# Substitutions in a nanobody directed at a SLOG family protein

The target is a SLOG family protein from Actinomycetes.

Target sequence (possibly a single domain): MTDRRILITGSRAWQNGGLIGELLGQQIAYLDAGGTLTVVHGACPRGADAHAAQWVEETAAFYSRPDLTAWRIVAEPHPALWRPAGVFDKAAGFRRNAEMVNLGADLVLAFIRDRSKGATHTAHLAVDAGLVLRVYRETSA

Starting nanobody, numbered sequentially along the chain: QVQLVESGGGVVQPGRSLRLSCAASGFTSSFYIDGWYRQAPGKQRELVASIASTEDIANYADSVKGRFTISRDNSKNTMYLQMNSLKPEDTAVYYCARLVFFPPGSPEPKAYWGQGTQVTVSS

A model of the two together, with the target as the first chain:
Amino acid sequence: MTDRRILITGSRAWQNGGLIGELLGQQIAYLDAGGTLTVVHGACPRGADAHAAQWVEETAAFYSRPDLTAWRIVAEPHPALWRPAGVFDKAAGFRRNAEMVNLGADLVLAFIRDRSKGATHTAHLAVDAGLVLRVYRETSA
Amino acid sequence: QVQLVESGGGVVQPGRSLRLSCAASGFTSSFYIDGWYRQAPGKQRELVASIASTEDIANYADSVKGRFTISRDNSKNTMYLQMNSLKPEDTAVYYCARLVFFPPGSPEPKAYWGQGTQVTVSS
Repeated sequence: MTDRRILITGSRAWQNGGLIGELLGQQIAYLDAGGTLTVVHGACPRGADAHAAQWVEETAAFYSRPDLTAWRIVAEPHPALWRPAGVFDKAAGFRRNAEMVNLGADLVLAFIRDRSKGATHTAHLAVDAGLVLRVYRETSA
Repeated sequence: QVQLVESGGGVVQPGRSLRLSCAASGFTSSFYIDGWYRQAPGKQRELVASIASTEDIANYADSVKGRFTISRDNSKNTMYLQMNSLKPEDTAVYYCARLVFFPPGSPEPKAYWGQGTQVTVSS
């Protein structure tokens, strides 16, 4: 039984959720019947993380019905702890991103809008960790 | 409109073969995953074999590995399930399906189903 673990990192301003859905859907092709696709993301309520989370919810609802056995599609959200002592910690997102990379993935998909620093940093961490990385870009008009 | 039409079901003795066909029409998506599912009485519909529109990557349920082969002829927009060494436990209604993924903002991914074809394996 083959499972797949995909790490999504990307800009909070990322708009093309269709690309994210297509790329995640392609990962199902590597699953045996009954296999699990795990989508790892930073739980940001906007942008790439939000698009990935929505895709997982819609796709999992479709495959977790009691009348159908095919694949299991799950999210693994990693929200940053922005106020660990009640005070804003601007480094919390960096630590969360490093944690996600350290857990490993079969593929990292980075969605960088304009010159997003956070998504770019996580992509660099993935390369340093030896993970397979694909970078997708968009720019504001 | 989009349509999937199965054919090739029937009644056969154990150890024999059948080939199911699923003709697709009206689809415009570039990426999809085609599959054969089966449902025996009183059981859930289960994925038996799948094949991606790209790379012809095929995957199988453990119960049919080595006996069943999924394939696709893109020139005819048709997928096939070659079922060899059939057993009574393979008796089911077999459905073809095409899973089409949409951009976020779509309320759901779409699965399109055929109406099913009966396969009965009995002495």

All structures and binding effects below are computed predictions, not measurements.

1. Asn59Phe is predicted to bind far worse than the starting design, which remains the baseline. Binder Asn59, in CDR2, hydrogen-bonds to the backbone of target Ala29 and Leu31 and lies against Leu31 and Asp32. A phenyl ring cannot form these bonds and needs more room. Either could explain the loss, but the variant has no reliable modelled pose to examine.

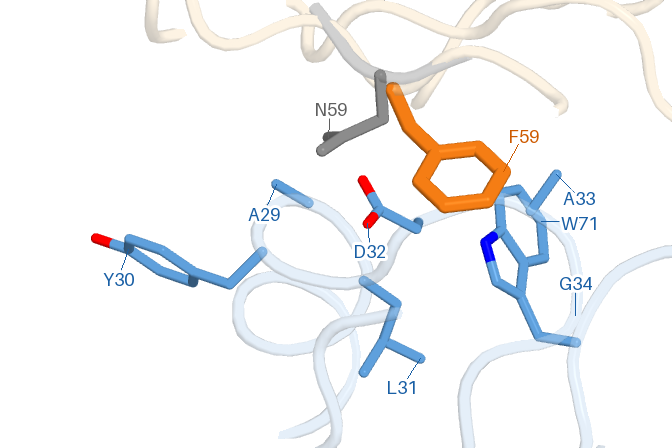
Asn59Phe is overlaid on the baseline pose near target Ala29, Leu31 and Asp32, with the old side chain gray, the new one orange and target residues blue. In every panel, a dashed line is a polar contact in that particular model; the text follows the consensus of the predictions, so the two can differ.

2. Phe31Glu + Ser50Val + Glu108Arg is strongly disfavored by the calculation. In the baseline, Phe31 of CDR1 rests on target Gly25 and Gln26, while Ser50 of CDR2 and Glu108 of CDR3 only graze target Trp71 and Glu58, respectively. The variant cannot be placed with confidence. Putting a charge where a ring covers a helix is a plausible cause, although the three effects cannot be separated.

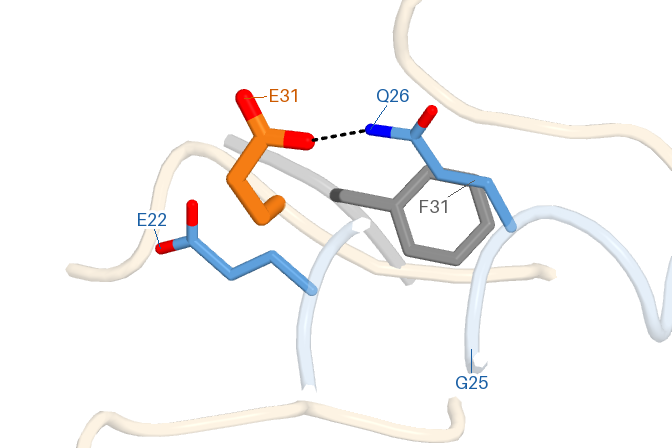
Phe31Glu is shown with target Glu22, Gly25 and Gln26.

3. Asn59Leu has a large negative predicted effect. Leucine is close to asparagine in size but lacks the amide that bonds to the target backbone at Ala29 and Leu31. No dependable pose emerges, and the result suggests that polarity matters here as well as bulk.

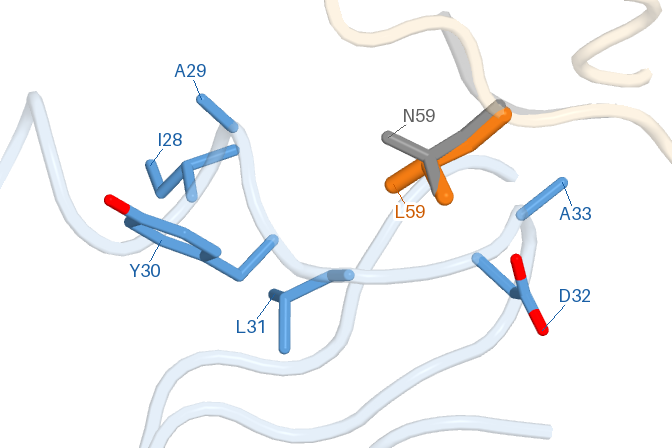
Asn59Leu is overlaid on the baseline pose beside target Ile28 through Ala33.

4. With Asn59Asp, predicted affinity is much lower, and the binding geometry is uncertain. Aspartate keeps the shape of asparagine but cannot donate a hydrogen bond to a backbone carbonyl, and it would bring a negative charge near target Asp32. The position appears to suit a compact, neutral donor.

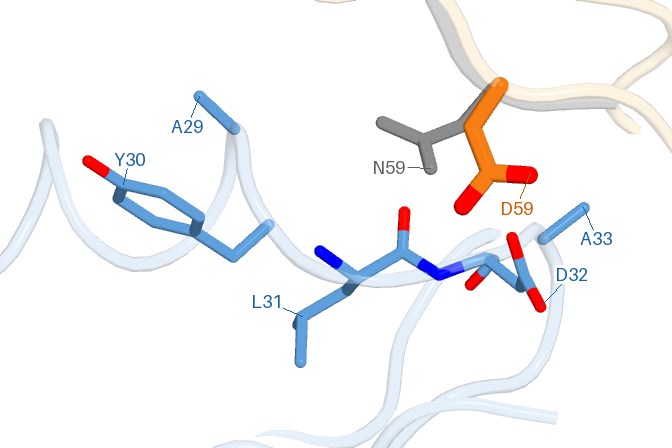
Asn59Asp is overlaid on the baseline pose beside target Ala29 through Ala33.

5. Pro103Asn is predicted to be harmless but brings no gain, so it is not retained. Pro103 of CDR3 sits against target Gly18, which asparagine only brushes, and neighboring binder Pro104 also loses its packing on that glycine. These proline contacts seem dispensable.

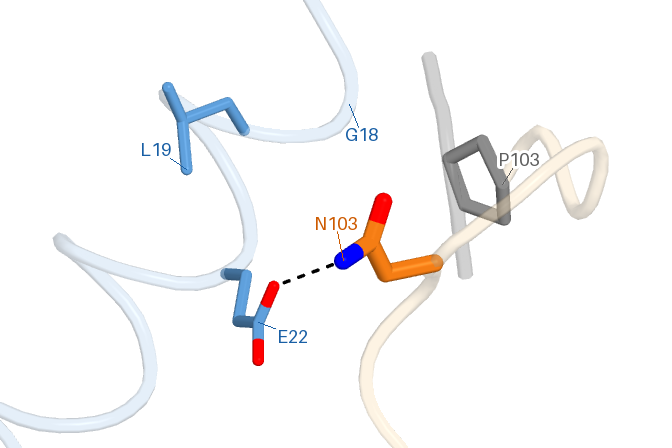
Pro103Asn is shown with target Gly18, Leu19 and Glu22.

6. Phe31Gln + Ile33Asp + Ala52Val is predicted to be very harmful. Baseline Ile33, in CDR1, makes hydrophobic contact with target Ile28 and Trp71, Phe31 covers target Gly25 and Gln26, and Ala52 in CDR2 just reaches target Ala29. Burying an aspartate against nonpolar side chains would probably be costly, but with three substitutions and no credible pose the cause stays open.

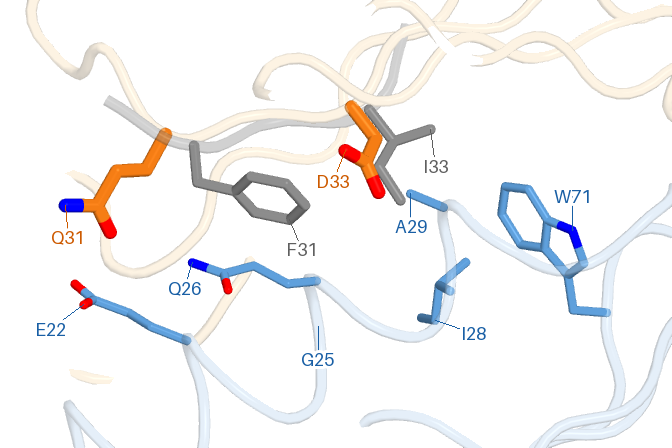
Ile33Asp and Phe31Gln are overlaid on the baseline pose near target Gly25, Gln26, Ile28 and Trp71.

7. Ile33Pro + Ile57Phe + Pro109Val is predicted to bind much worse. Besides altering the contact with target Ile28 and Trp71, it replaces CDR2 Ile57, which leans on target Tyr30, and CDR3 Pro109, which skims target Thr59 and Phe62. Adding one proline and removing another could reshape the loops, though the modelled complex is too uncertain to show this.

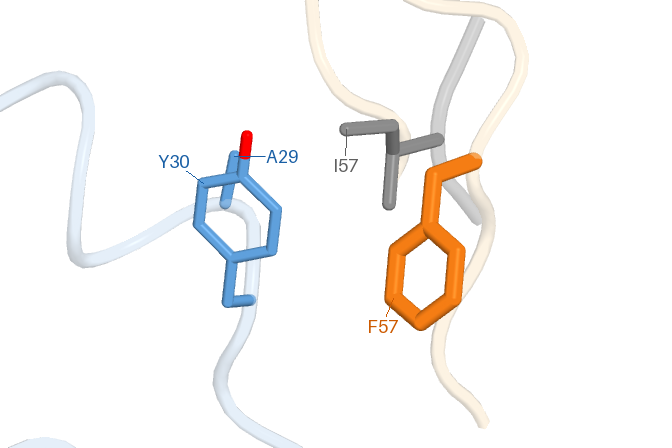
Ile57Phe is overlaid on the baseline pose beside target Ala29 and Tyr30.

8. For Ile33Met + Asn59Met + Ser106Tyr, the predicted effect is strongly negative, with no trustworthy pose. Ser106 of CDR3 has no persistent target contact in the baseline, whereas the methionines replace a branched packing residue and the amide bonded to the target backbone. Losing that amide may be enough, as in design 3, but the other substitutions could contribute.

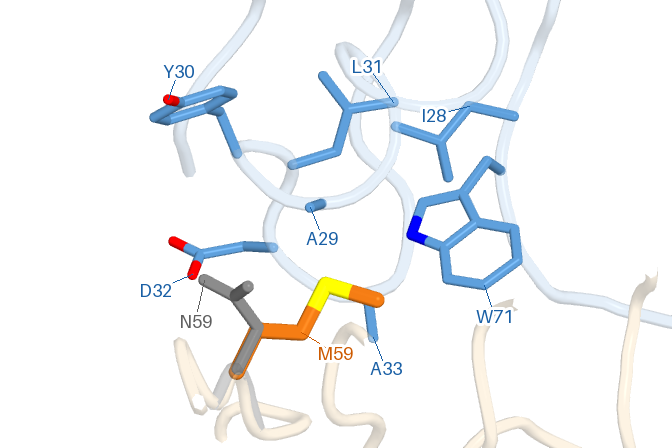
Asn59Met is overlaid on the baseline pose near target Ala29, Leu31, Asp32 and Trp71.

9. Phe101Leu lowers predicted affinity. The ring of CDR3 Phe101 lies over target Gly25 and Ile28, where the glycine leaves the helix surface open to a broad, flat side chain. Leucine probably covers this patch less well, although its own contacts cannot be reliably assigned.

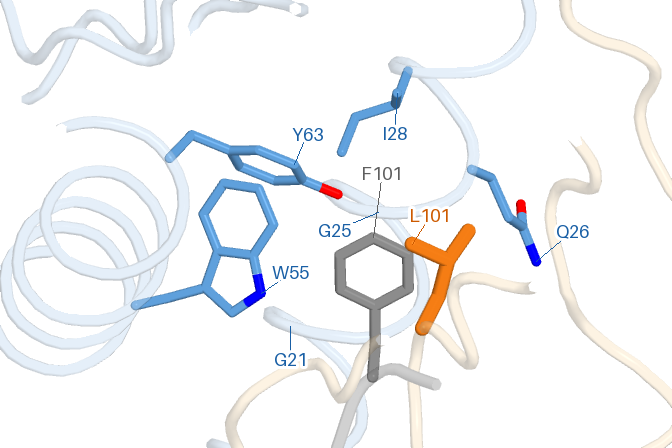
Phe101Leu is shown with target Gly25, Ile28, Trp55 and Tyr63.

10. Asn59Tyr + Pro109Ser is heavily disfavored by the calculation and yields no convincing complex. Binder Pro109 has only marginal contact with target Thr59 and Phe62, while tyrosine puts a large ring where Asn59 meets the target backbone. The resemblance to design 1 points to position 59 without excluding a role for the serine.

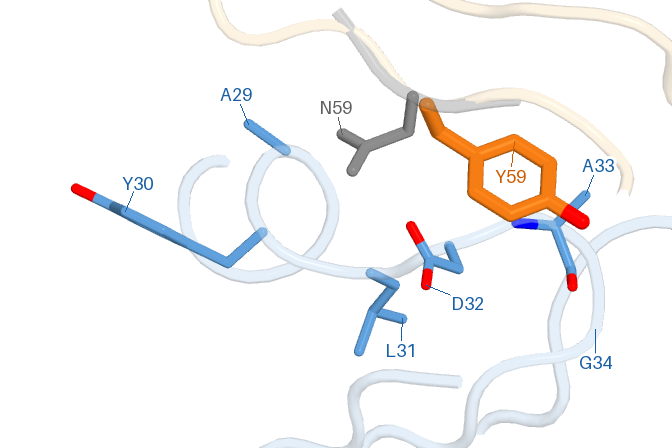
Asn59Tyr is overlaid on the baseline pose beside target Ala29 through Gly34.

11. Pro103Ser + Ser106Pro + Glu108Ala is predicted to bind better, and all three CDR3 substitutions enter the baseline. In place of the proline contact with target Gly18, Ser103 hydrogen-bonds to the backbone of target Leu19 and touches Glu22. Binder Pro106 now grazes target Gly18, and Ala108 settles against target Glu58, which the glutamate scarcely reached. Binder Pro107 gains contact with target Trp55, while Pro104 loses its packing on Gly18. The new bond, a stiffer loop and relief of repulsion between glutamates may each help, but none is tested alone.

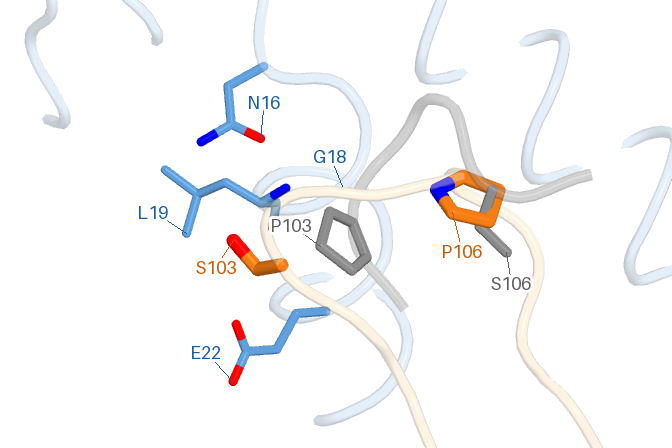
Pro103Ser and Ser106Pro are shown with target Asn16, Gly18, Leu19 and Glu22.

12. Asn59Glu + Phe101Asn + Ala111Val has a negative predicted effect. In the baseline, Asn59 contacts target Leu31 and Asp32, Phe101 contacts Glu22 and Gly25, and CDR3 Ala111 contacts Phe62. The variant is modelled on another surface, with Glu59 hydrogen-bonded to target Thr120 and the His121 backbone, Val111 against target His124 and Val127, and Asn101 without a stable partner. The move may reflect a poorer fit at the original site.

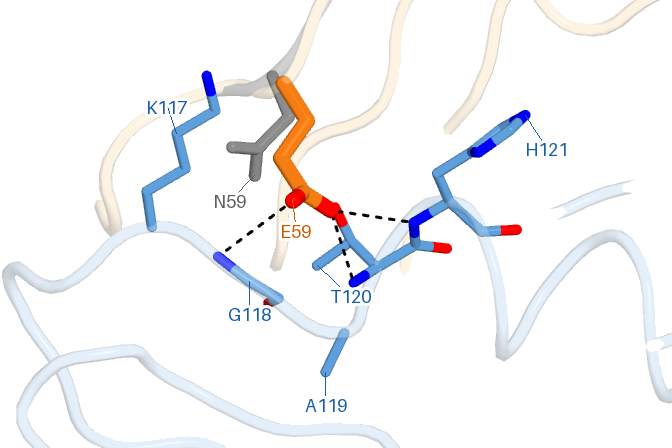
Asn59Glu is shown with target Lys117 through His121.

13. Leu99Phe gives much lower predicted affinity. Leu99 of CDR3 touches target Tyr63, and phenylalanine additionally reaches Phe62 and Trp71, while binder Pro109 also gains contact with Phe62. However, backbone hydrogen bonds from binder Arg45 to target Asp67 and from binder Tyr60 to target Ala33 disappear, as does packing of binder Gln44 on Asp67. The larger ring may gain local contact at the cost of unseating the framework.

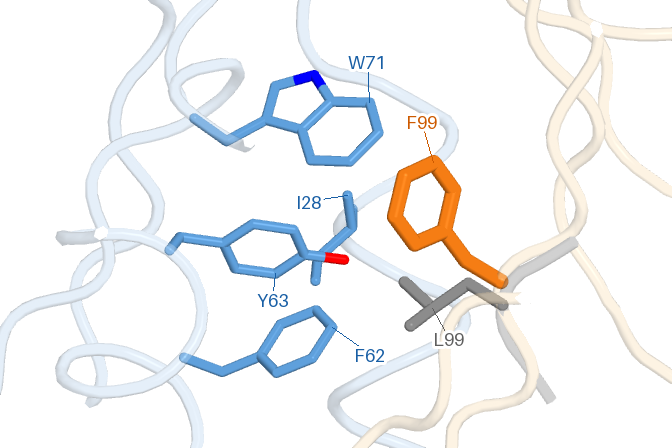
Leu99Phe is shown with target Ile28, Phe62, Tyr63 and Trp71.

14. Asn59Ser + Pro104Ser is favored by the calculation, and both substitutions are carried forward. In the baseline from design 11, Asn59 only rests against target Leu31 and Asp32; serine restores a hydrogen bond to the Leu31 backbone, consistent with a preference for a small, neutral donor. Ser104 in CDR3 stays peripheral, brushing target Asn16 and now Gly18. Binder Ser103 gains a main-chain bond with target Leu19 but leaves Glu22, and binder Tyr60 loses its bond to target Ala33. Either substitution could account for the gain.

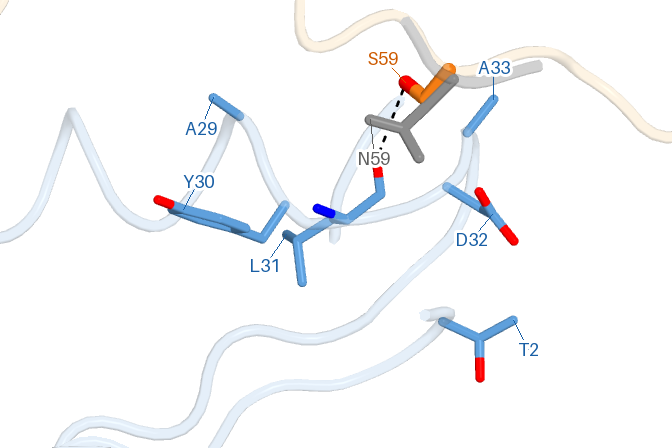
Asn59Ser is shown with target Ala29, Leu31 and Asp32.

15. Leu99Thr is predicted to be helpful and joins the baseline. Leucine at this stage contacts target Phe62 and Tyr63. Threonine gives up Phe62 but stays against Tyr63 and hydrogen-bonds to it. Packing of binder Ile33 on target Ala29 and of binder Gln44 on target Pro66 is lost. Together with design 13, this suggests that a compact polar partner for the tyrosine is worth more than added hydrophobic surface.

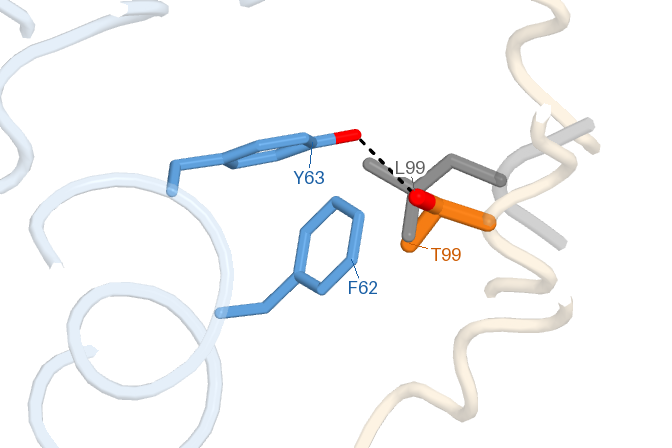
Leu99Thr is shown with target Phe62 and Tyr63.

16. Phe31Lys + Phe101Arg + Pro106His is predicted to bind far worse. Baseline Phe31 covers target Glu22, Gly25 and Gln26, Phe101 covers Gly25, Ile28 and Trp55, and Pro106 lightly touches Gly17, Gly18 and Gln54. The variant adopts a different pose, in which Arg101 forms a salt bridge with target Glu99 and neither Lys31 nor His106 holds a contact. Flexible, charged side chains are probably poor replacements for the two rings, although their effects are not isolated.

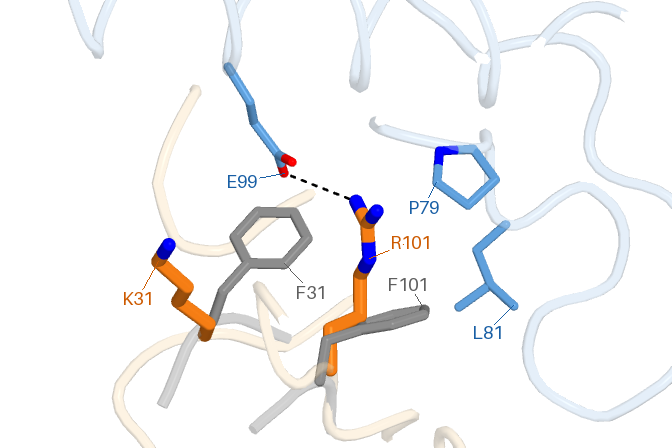
Phe101Arg and Phe31Lys are shown with target Pro79, Leu81 and Glu99.

Design 15 is the best overall. It carries Asn59Ser + Leu99Thr + Pro103Ser + Pro104Ser + Ser106Pro + Glu108Ala, has a confidently modelled interface, and is predicted to bind far better than the starting nanobody.

Final sequence: QVQLVESGGGVVQPGRSLRLSCAASGFTSSFYIDGWYRQAPGKQRELVASIASTEDIASYADSVKGRFTISRDNSKNTMYLQMNSLKPEDTAVYYCARTVFFSSGPPAPKAYWGQGTQVTVSS

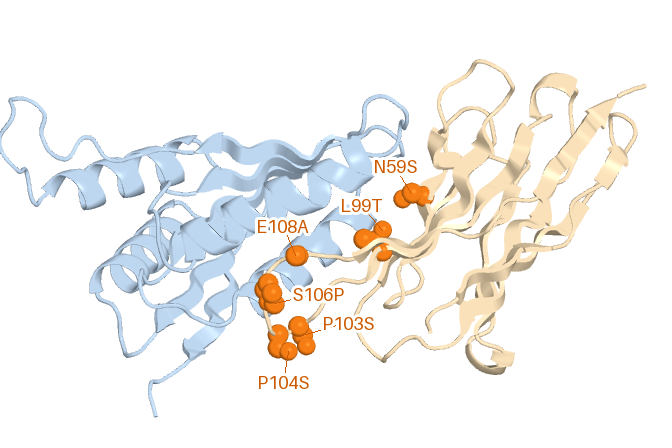
The final complex is shown with the target pale blue, the binder pale orange and the substituted side chains as orange spheres.

The predictions favor a binder that covers the target helix around Gly25 and Ile28 with nonpolar side chains: aromatic rings at binder positions 31 and 101, and isoleucines at 33 and 57. Of these, only position 101 is tested alone. The framework also carries part of the interface, although it is never varied there. Binder Gln44, Arg45 and Leu47 hydrogen-bond to the target loop from Pro66 to Thr69, and binder Tyr37 and Trp113 lie against target Leu68.

Small, neutral hydrogen-bonding residues are favored at binder position 59, where serine or asparagine faces the target Leu31 backbone, and at 99, where threonine meets target Tyr63. In CDR3, the favored combination is Ser103, Ser104, Pro106 and Ala108, with which the loop bonds to the target backbone at Gly18 and Leu19 and rests on Trp55 and Glu58. The predictions disfavor hydrophobic, aromatic or acidic residues at 59, phenylalanine at 99, loss of the ring at 101, and combinations that place a charge at 31 or 33.